Mutating a minibinder against a SnoaL-like domain

The target was a SnoaL-like domain-containing protein from Actinomycetes. Its site spanned helices, strands and loops, with many hydrophobic side chains and several acidic ones. The binder was a helical protein of 92 residues. All structures and outcomes here were computed, and none was measured.

Target sequence: MVGFAGLWSRDGIIEFPFATANYPQRVEGRDAIENYLCDYPDLADVQTINDQTVHNTTDPDVVVVEFEVAGVVVRTGRPYQMRYIAVVTARDSEITRYRDYWSPQAAAEAFGGLEEFSAALISGESNA

Starting binder: MLSLRREFRAEFLFQLLFLFFRLYQLYRRNSEDFGDPDSREEIREIFREIYDAFRENGFDEDDFVEFLRYFLRRFDPNGRFEAILEEFLREQ

Modelled complex:
């Protein structure tokens, strides 16, 4: 159970604009986001969020956040660092859209290949 | 749904997201009460970061407690964080 998916609106979305074809391109709805996030600790142990810079936009509901994640890749036990850009839209005290920008090459190098990384997530997501 | 006096802005929601994700990681990795001093201190530090974020965004201690307990009930049905939260609140 991951209560922090409650930060999204009921119809909120996460998007992965730079993801490869074998990775989910988006996750739509709070329930689907909860299912996606609940298994994330099996892939990565997120330890530190560093170098956060928040950029305001002309839309008061939208911010752009640059940041670094440092942690450990669970499968290999190896430390990793990756930089991200998040474009976060919020309304009525809830996230309506979170666009998660990251480098597929960096993810492949950190997690031992995009095929293995994508297969784990696709297996969890393909449950019907 | 929480009844909030003020709106949460996108930046604040981003901060909360990662703080609650860190709590969830600790919950997932601990099958028992948090007897380990390092784990208890990490949880207290995360509570402090959440509390400070609430105060910086114009929310008071009552708002922090109401919000945190709302999510902890769904996040932590067995109340594993509650004893640590009560200790944290006595120290404020």

The binder's second helix lay along the site, and its fourth sat near the target's N-terminus. Every mutation was made in the binder, on the best design so far, initially the starting one.

1. L17I changed a second-helix leucine that touched the target's Phe4, Leu7, Trp8 and Tyr98. The mutant's predicted association was on par with the starting design, which stayed in place. Isoleucine traded Phe4 for the target's Ile95 and kept the rest, so this hydrophobic patch apparently accepted either shape.

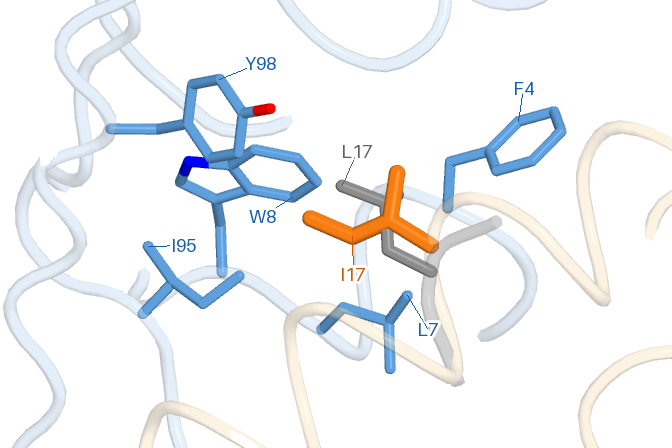
L17I with target Phe4, Leu7, Trp8, Ile95 and Tyr98; in close-ups the old side chain is gray, the new one orange and the target's residues blue. These views use one predicted model apiece and draw its polar contacts as dashes; some don't hold up in repeat predictions, and the text doesn't count them.

2. L17M+F71Y changed the same leucine and fourth-helix Phe71, which lay against the target's Gly3, Gly6 and Leu7. The pair left an equally good predicted binder and was not kept. Methionine retained only Trp8 and Tyr98, while tyrosine kept the old ring's partners. Both substitutions probably preserved enough nonpolar surface.

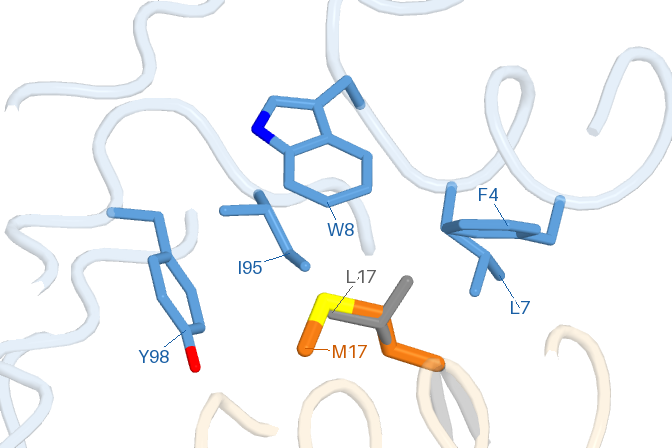
L17M with target Phe4, Leu7, Trp8, Ile95 and Tyr98.

3. F67Q replaced a fourth-helix ring resting on the target's Leu7. It made the predicted interaction stronger, and this mutant became the best design so far. Glutamine only grazed Leu7, but binder Phe20 moved from target Phe4 to Leu7, and binder Phe71 and Arg74 reached target Phe4 and Val2, respectively. Binder Leu17 lost target Phe4 and Trp8. Removing the ring may have let its neighbors settle better.

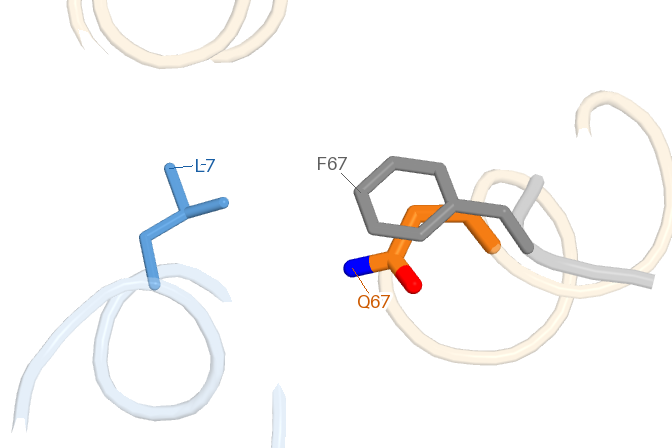
F67Q with target Leu7.

4. R74S shortened a fourth-helix arginine touching the target's Val2 and Gly3. The modelled complex seemed just as tightly bound, and the mutation was not kept. Serine still met Val2 and hydrogen-bonded to the Gly3 backbone, perhaps offsetting contacts lost by binder Phe75.

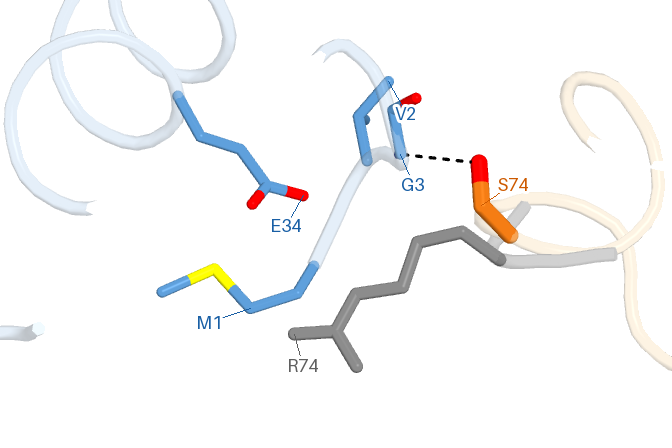
R74S with target Met1, Val2, Gly3 and Glu34.

5. L13W+R28D changed opposite ends of the second helix. Leu13 had nestled against the target's Ser93, Glu94 and Ile95, while Arg28 formed a salt bridge with target Asp42 and a hydrogen bond to the Cys38 backbone. The pair greatly weakened the predicted association and was discarded. The binder shifted, tryptophan touched target Leu7 and Ser93, and binder Phe8 lost its backbone bond to Ser93. The new aspartate sat near the like-charged Asp42. Bulk, repulsion or both could have been responsible.

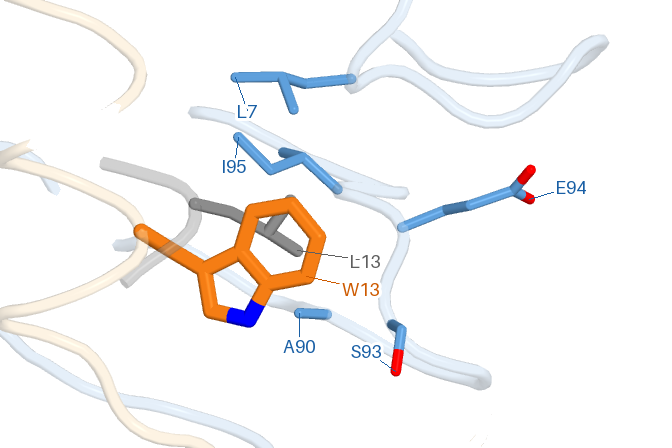
L13W with target Leu7, Ala90, Ser93, Glu94 and Ile95.

6. L16F enlarged a second-helix leucine touching the target's Leu7. Predicted association was disfavored relative to the best design so far, so leucine stayed. The ring found no new partner, and binder Phe75 lost target Cys38. As with F67Q, the result suggested limited room for rings around Leu7.

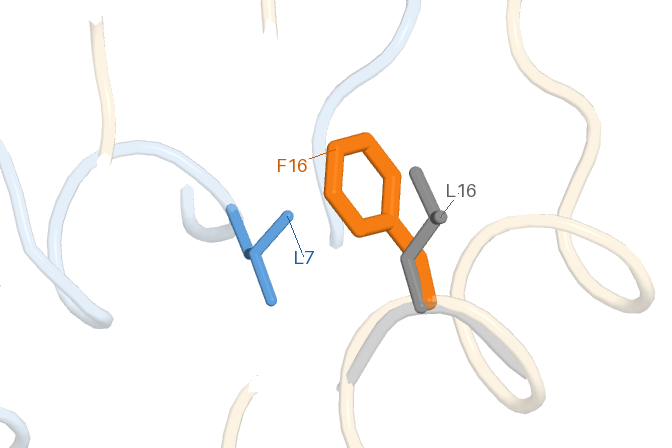
L16F with target Leu7.

7. E42Q neutralized a third-helix glutamate with no lasting target contact. It left an equally good predicted binder and was not adopted. Glutamine also stayed clear of the target, so this charge probably mattered little.

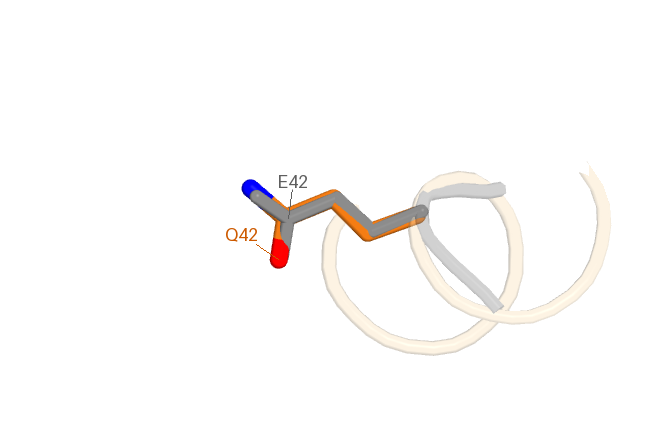
E42Q, with no target residue close enough to draw.

8. E11W+L13N replaced second-helix Glu11, which touched the target's Val54, and Leu13, beside target Ser93, Glu94 and Ile95. The pair made the predicted interaction far weaker and was dropped. Tryptophan spread across target Gln52, Val54, Val63 and Val65, while asparagine met Ala90 and Ile95 and bonded to the Ser93 backbone. Crowding or burial of a polar amide may have outweighed these new contacts. Both mutants lacking Leu13 fared very poorly, although neither isolated it.

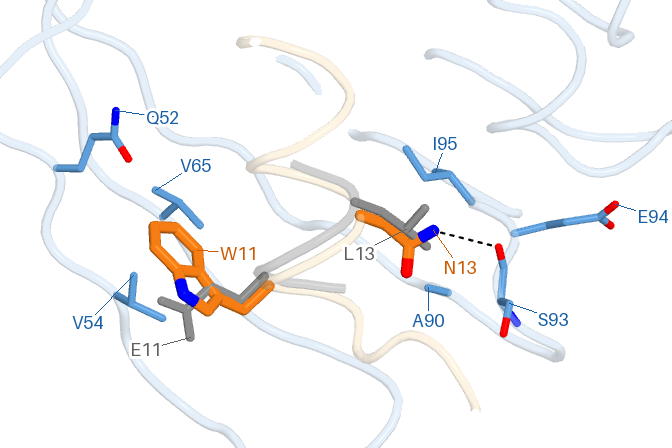
L13N+E11W with target Gln52, Val54, Val65, Ala90, Ser93, Glu94 and Ile95.

9. E11A+Y24H changed Glu11, again beside target Val54, and second-helix Tyr24, which lay against the target's Phe4, Cys38 and Pro41 and bonded to the Cys38 backbone. The modelled complex seemed just as tightly bound, and neither mutation was kept. Alanine only brushed target Val54 and Val63. Histidine preserved the tyrosine's contacts, plausibly because it too offers a ring and a hydrogen-bond donor.

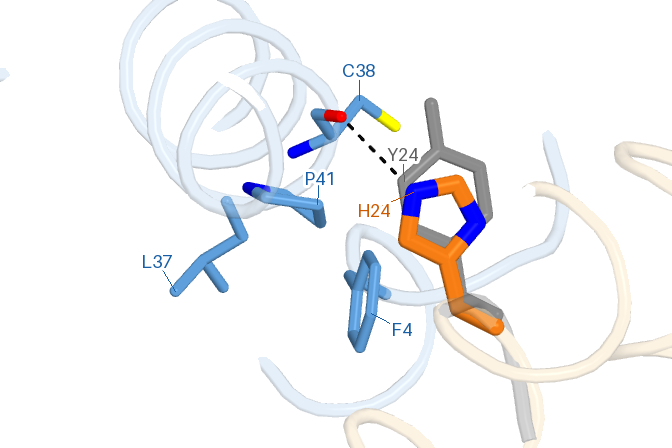
Y24H with target Phe4, Leu37, Cys38 and Pro41.

10. L89V shortened a fifth-helix leucine that had no stable target contact. It did not alter the predicted association and was set aside. Valine likewise lay outside the interface, the likely reason.

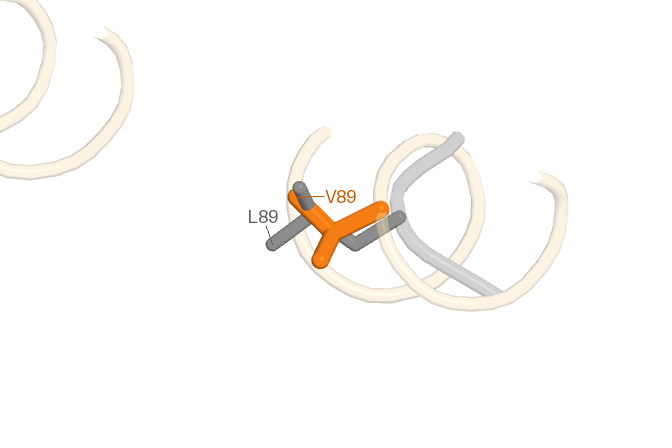
L89V, with no target residue near enough to show.

11. F14V+L17R changed the middle of the second helix, where Phe14 touched the target's Gln52, Val65, Phe67 and Tyr98, and Leu17 touched target Leu7 and Tyr98. The mutant's predicted association was disfavored, and it was discarded. Valine reached target Val65 and Val88, while arginine hydrogen-bonded to Tyr98 but lost Leu7. The cost could have come from removing the ring or from putting a charge in hydrophobic surroundings.

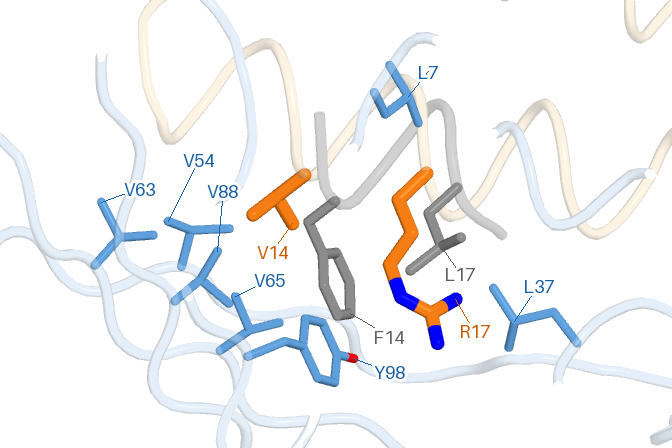
F14V+L17R with target Leu7, Val54, Val63, Val65, Val88 and Tyr98.

12. A10S added a hydroxyl to an early second-helix alanine facing the target's Val63 and Val88. It left an equally good predicted binder, and alanine stayed. Serine retained only Val88, but was presumably small enough to be accommodated.

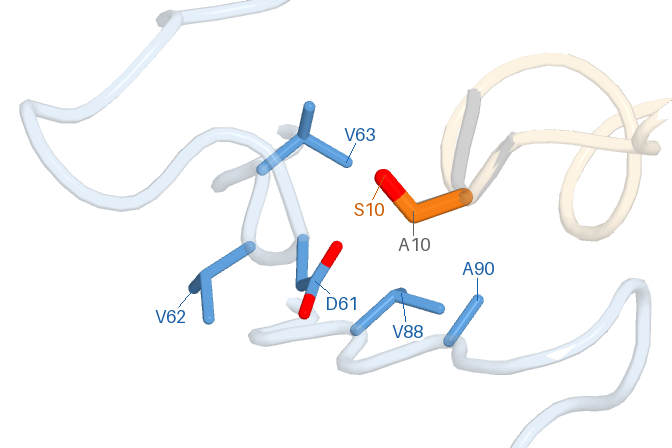
A10S with target Asp61, Val62, Val63, Val88 and Ala90.

13. F8L+R29Q changed loop residue Phe8, which touched the target's Ser93 and bonded to it through the backbone, and second-helix Arg29, salt-bridged to target Asp45. The pair made the predicted interaction weaker and was not kept. Leucine preserved the Ser93 contacts, whereas glutamine offered Asp45 only a neutral hydrogen bond. Binder Phe21 and Phe75 also lost target Phe4. The missing salt bridge was a plausible cause, though not tested alone.

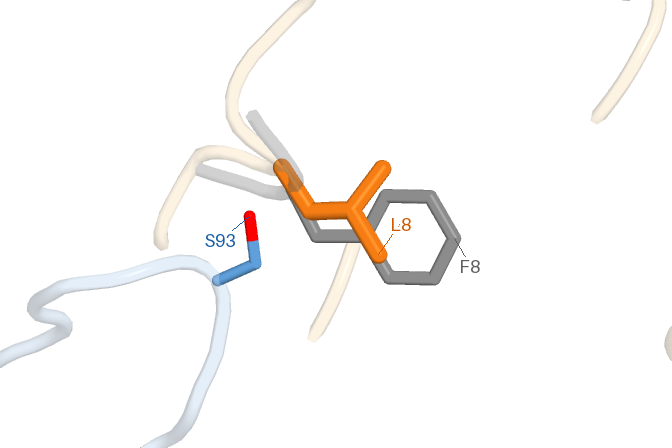
F8L with target Ser93.

14. F14Y added a hydroxyl to the ring contacting the target's Gln52, Val65, Phe67 and Tyr98. The modelled complex seemed just as tightly bound, so phenylalanine stayed. Tyrosine hydrogen-bonded to Gln52 and touched target Val54 and Val65, perhaps balancing the loss of its aromatic partners.

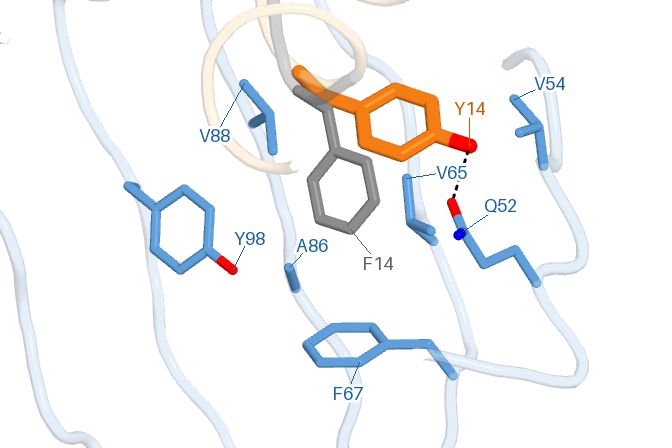
F14Y with target Gln52, Val54, Val65, Phe67 and Tyr98.

15. R9S+A10P changed loop residue Arg9, bonded to the backbone of the target's Pro60, and Ala10, beside target Val63 and Val88. The pair did not alter the predicted association and was not adopted. Serine lost hold of the target, while proline added its Asp61, Val62 and Ala90. Proline often suits a helix's first turn, which may explain the tolerance.

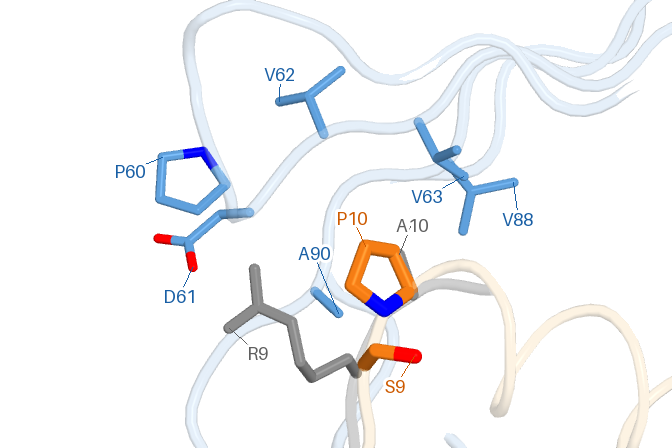
A10P+R9S with target Pro60, Asp61, Val62, Val63, Val88 and Ala90.

16. E7S+F14V changed loop residue Glu7, which touched the target's Asp92 and Ser93 and bonded to the Asp92 backbone despite their like charges. It also removed the Phe14 ring from target Gln52, Val65, Phe67 and Tyr98. Predicted association was on par with the best design so far, which was retained. Serine merely skimmed Ser93, valine met target Val65 and Val88, and binder Phe18 picked up Gln52 and Tyr98. This pointed to L17R as the problem in mutant 11, unless relieving repulsion at position 7 masked a cost of F14V.

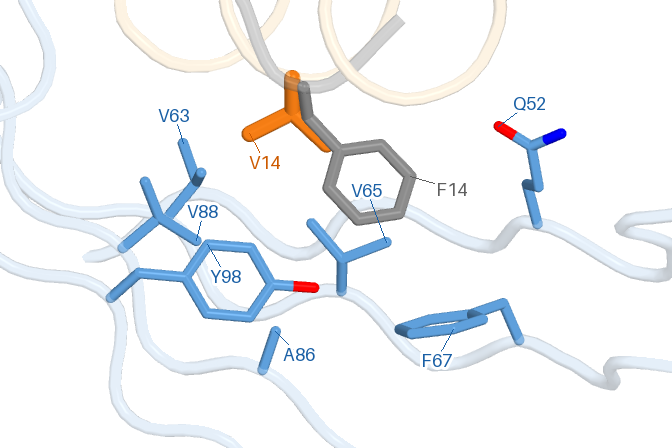
F14V with target Gln52, Val65, Phe67, Val88 and Tyr98.

17. F18M+D33V replaced second-helix Phe18, which lay against the target's Ile49 and Phe67, and loop residue Asp33, which had no persistent target contact. The pair left a stronger predicted binder and was carried forward. Methionine kept only Ile49, and valine stayed off the target. Binder Phe14, Gln25 and Arg28 gained target Ala86, the Ala44 backbone and Pro41, respectively, while binder Phe21 lost Pro41. A flexible methionine may have eased the helix's fit, or removing a negative charge may have suited the acidic target; the mutations were not separated.

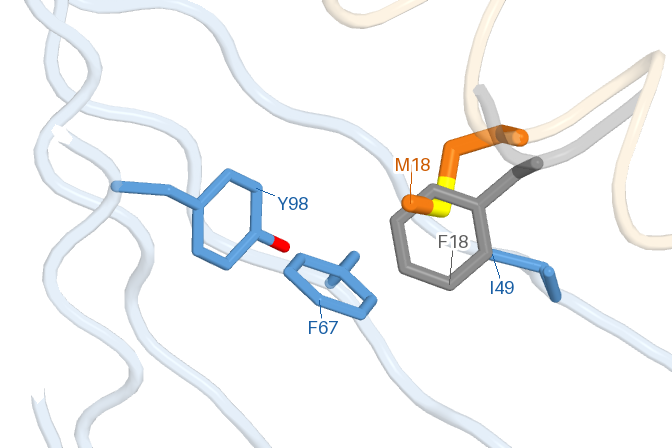
F18M with target Ile49, Phe67 and Tyr98.

The best design overall carried F18M+D33V+F67Q. It was predicted to bind better than the starting design, with a confidently modelled interface.

Final binder: MLSLRREFRAEFLFQLLMLFFRLYQLYRRNSEVFGDPDSREEIREIFREIYDAFRENGFDEDDFVEQLRYFLRRFDPNGRFEAILEEFLREQ

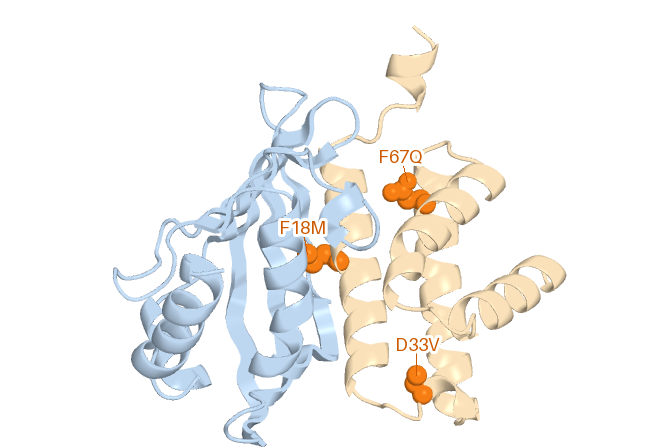
The final complex, with the target pale blue, the binder pale orange and side chains that differ from the start as orange spheres.

For this target, the predictions favored a second helix with a hydrophobic face. Binder Leu13 lay against target Ser93 to Ile95, and Leu17 against Leu7 and Tyr98, where isoleucine and methionine were also tolerated. Position 14 accepted either aromatic ring tried, and apparently valine, by target Val65. The best design had methionine at 18, facing target Ile49. Binder Phe20, Phe21 and Phe75 covered target Phe4 but were never varied.

Polar contacts completed the interface. The predictions favored keeping binder Arg28 and Arg29 opposite target Asp42 and Asp45, though the evidence came from double mutants. Tyrosine or histidine at 24 could bond to the target's Cys38 backbone. Around target Leu7, leucine at 16 and glutamine at 67 were each preferred to phenylalanine.

The predictions argued against those extra rings and, less certainly, against tryptophan at 11, a bulky or polar residue at 13, arginine at 17, and loss of positive charge at 28 or 29. More contacts did not reliably mean stronger predicted binding, and both improvements included removing an aromatic ring from the interface.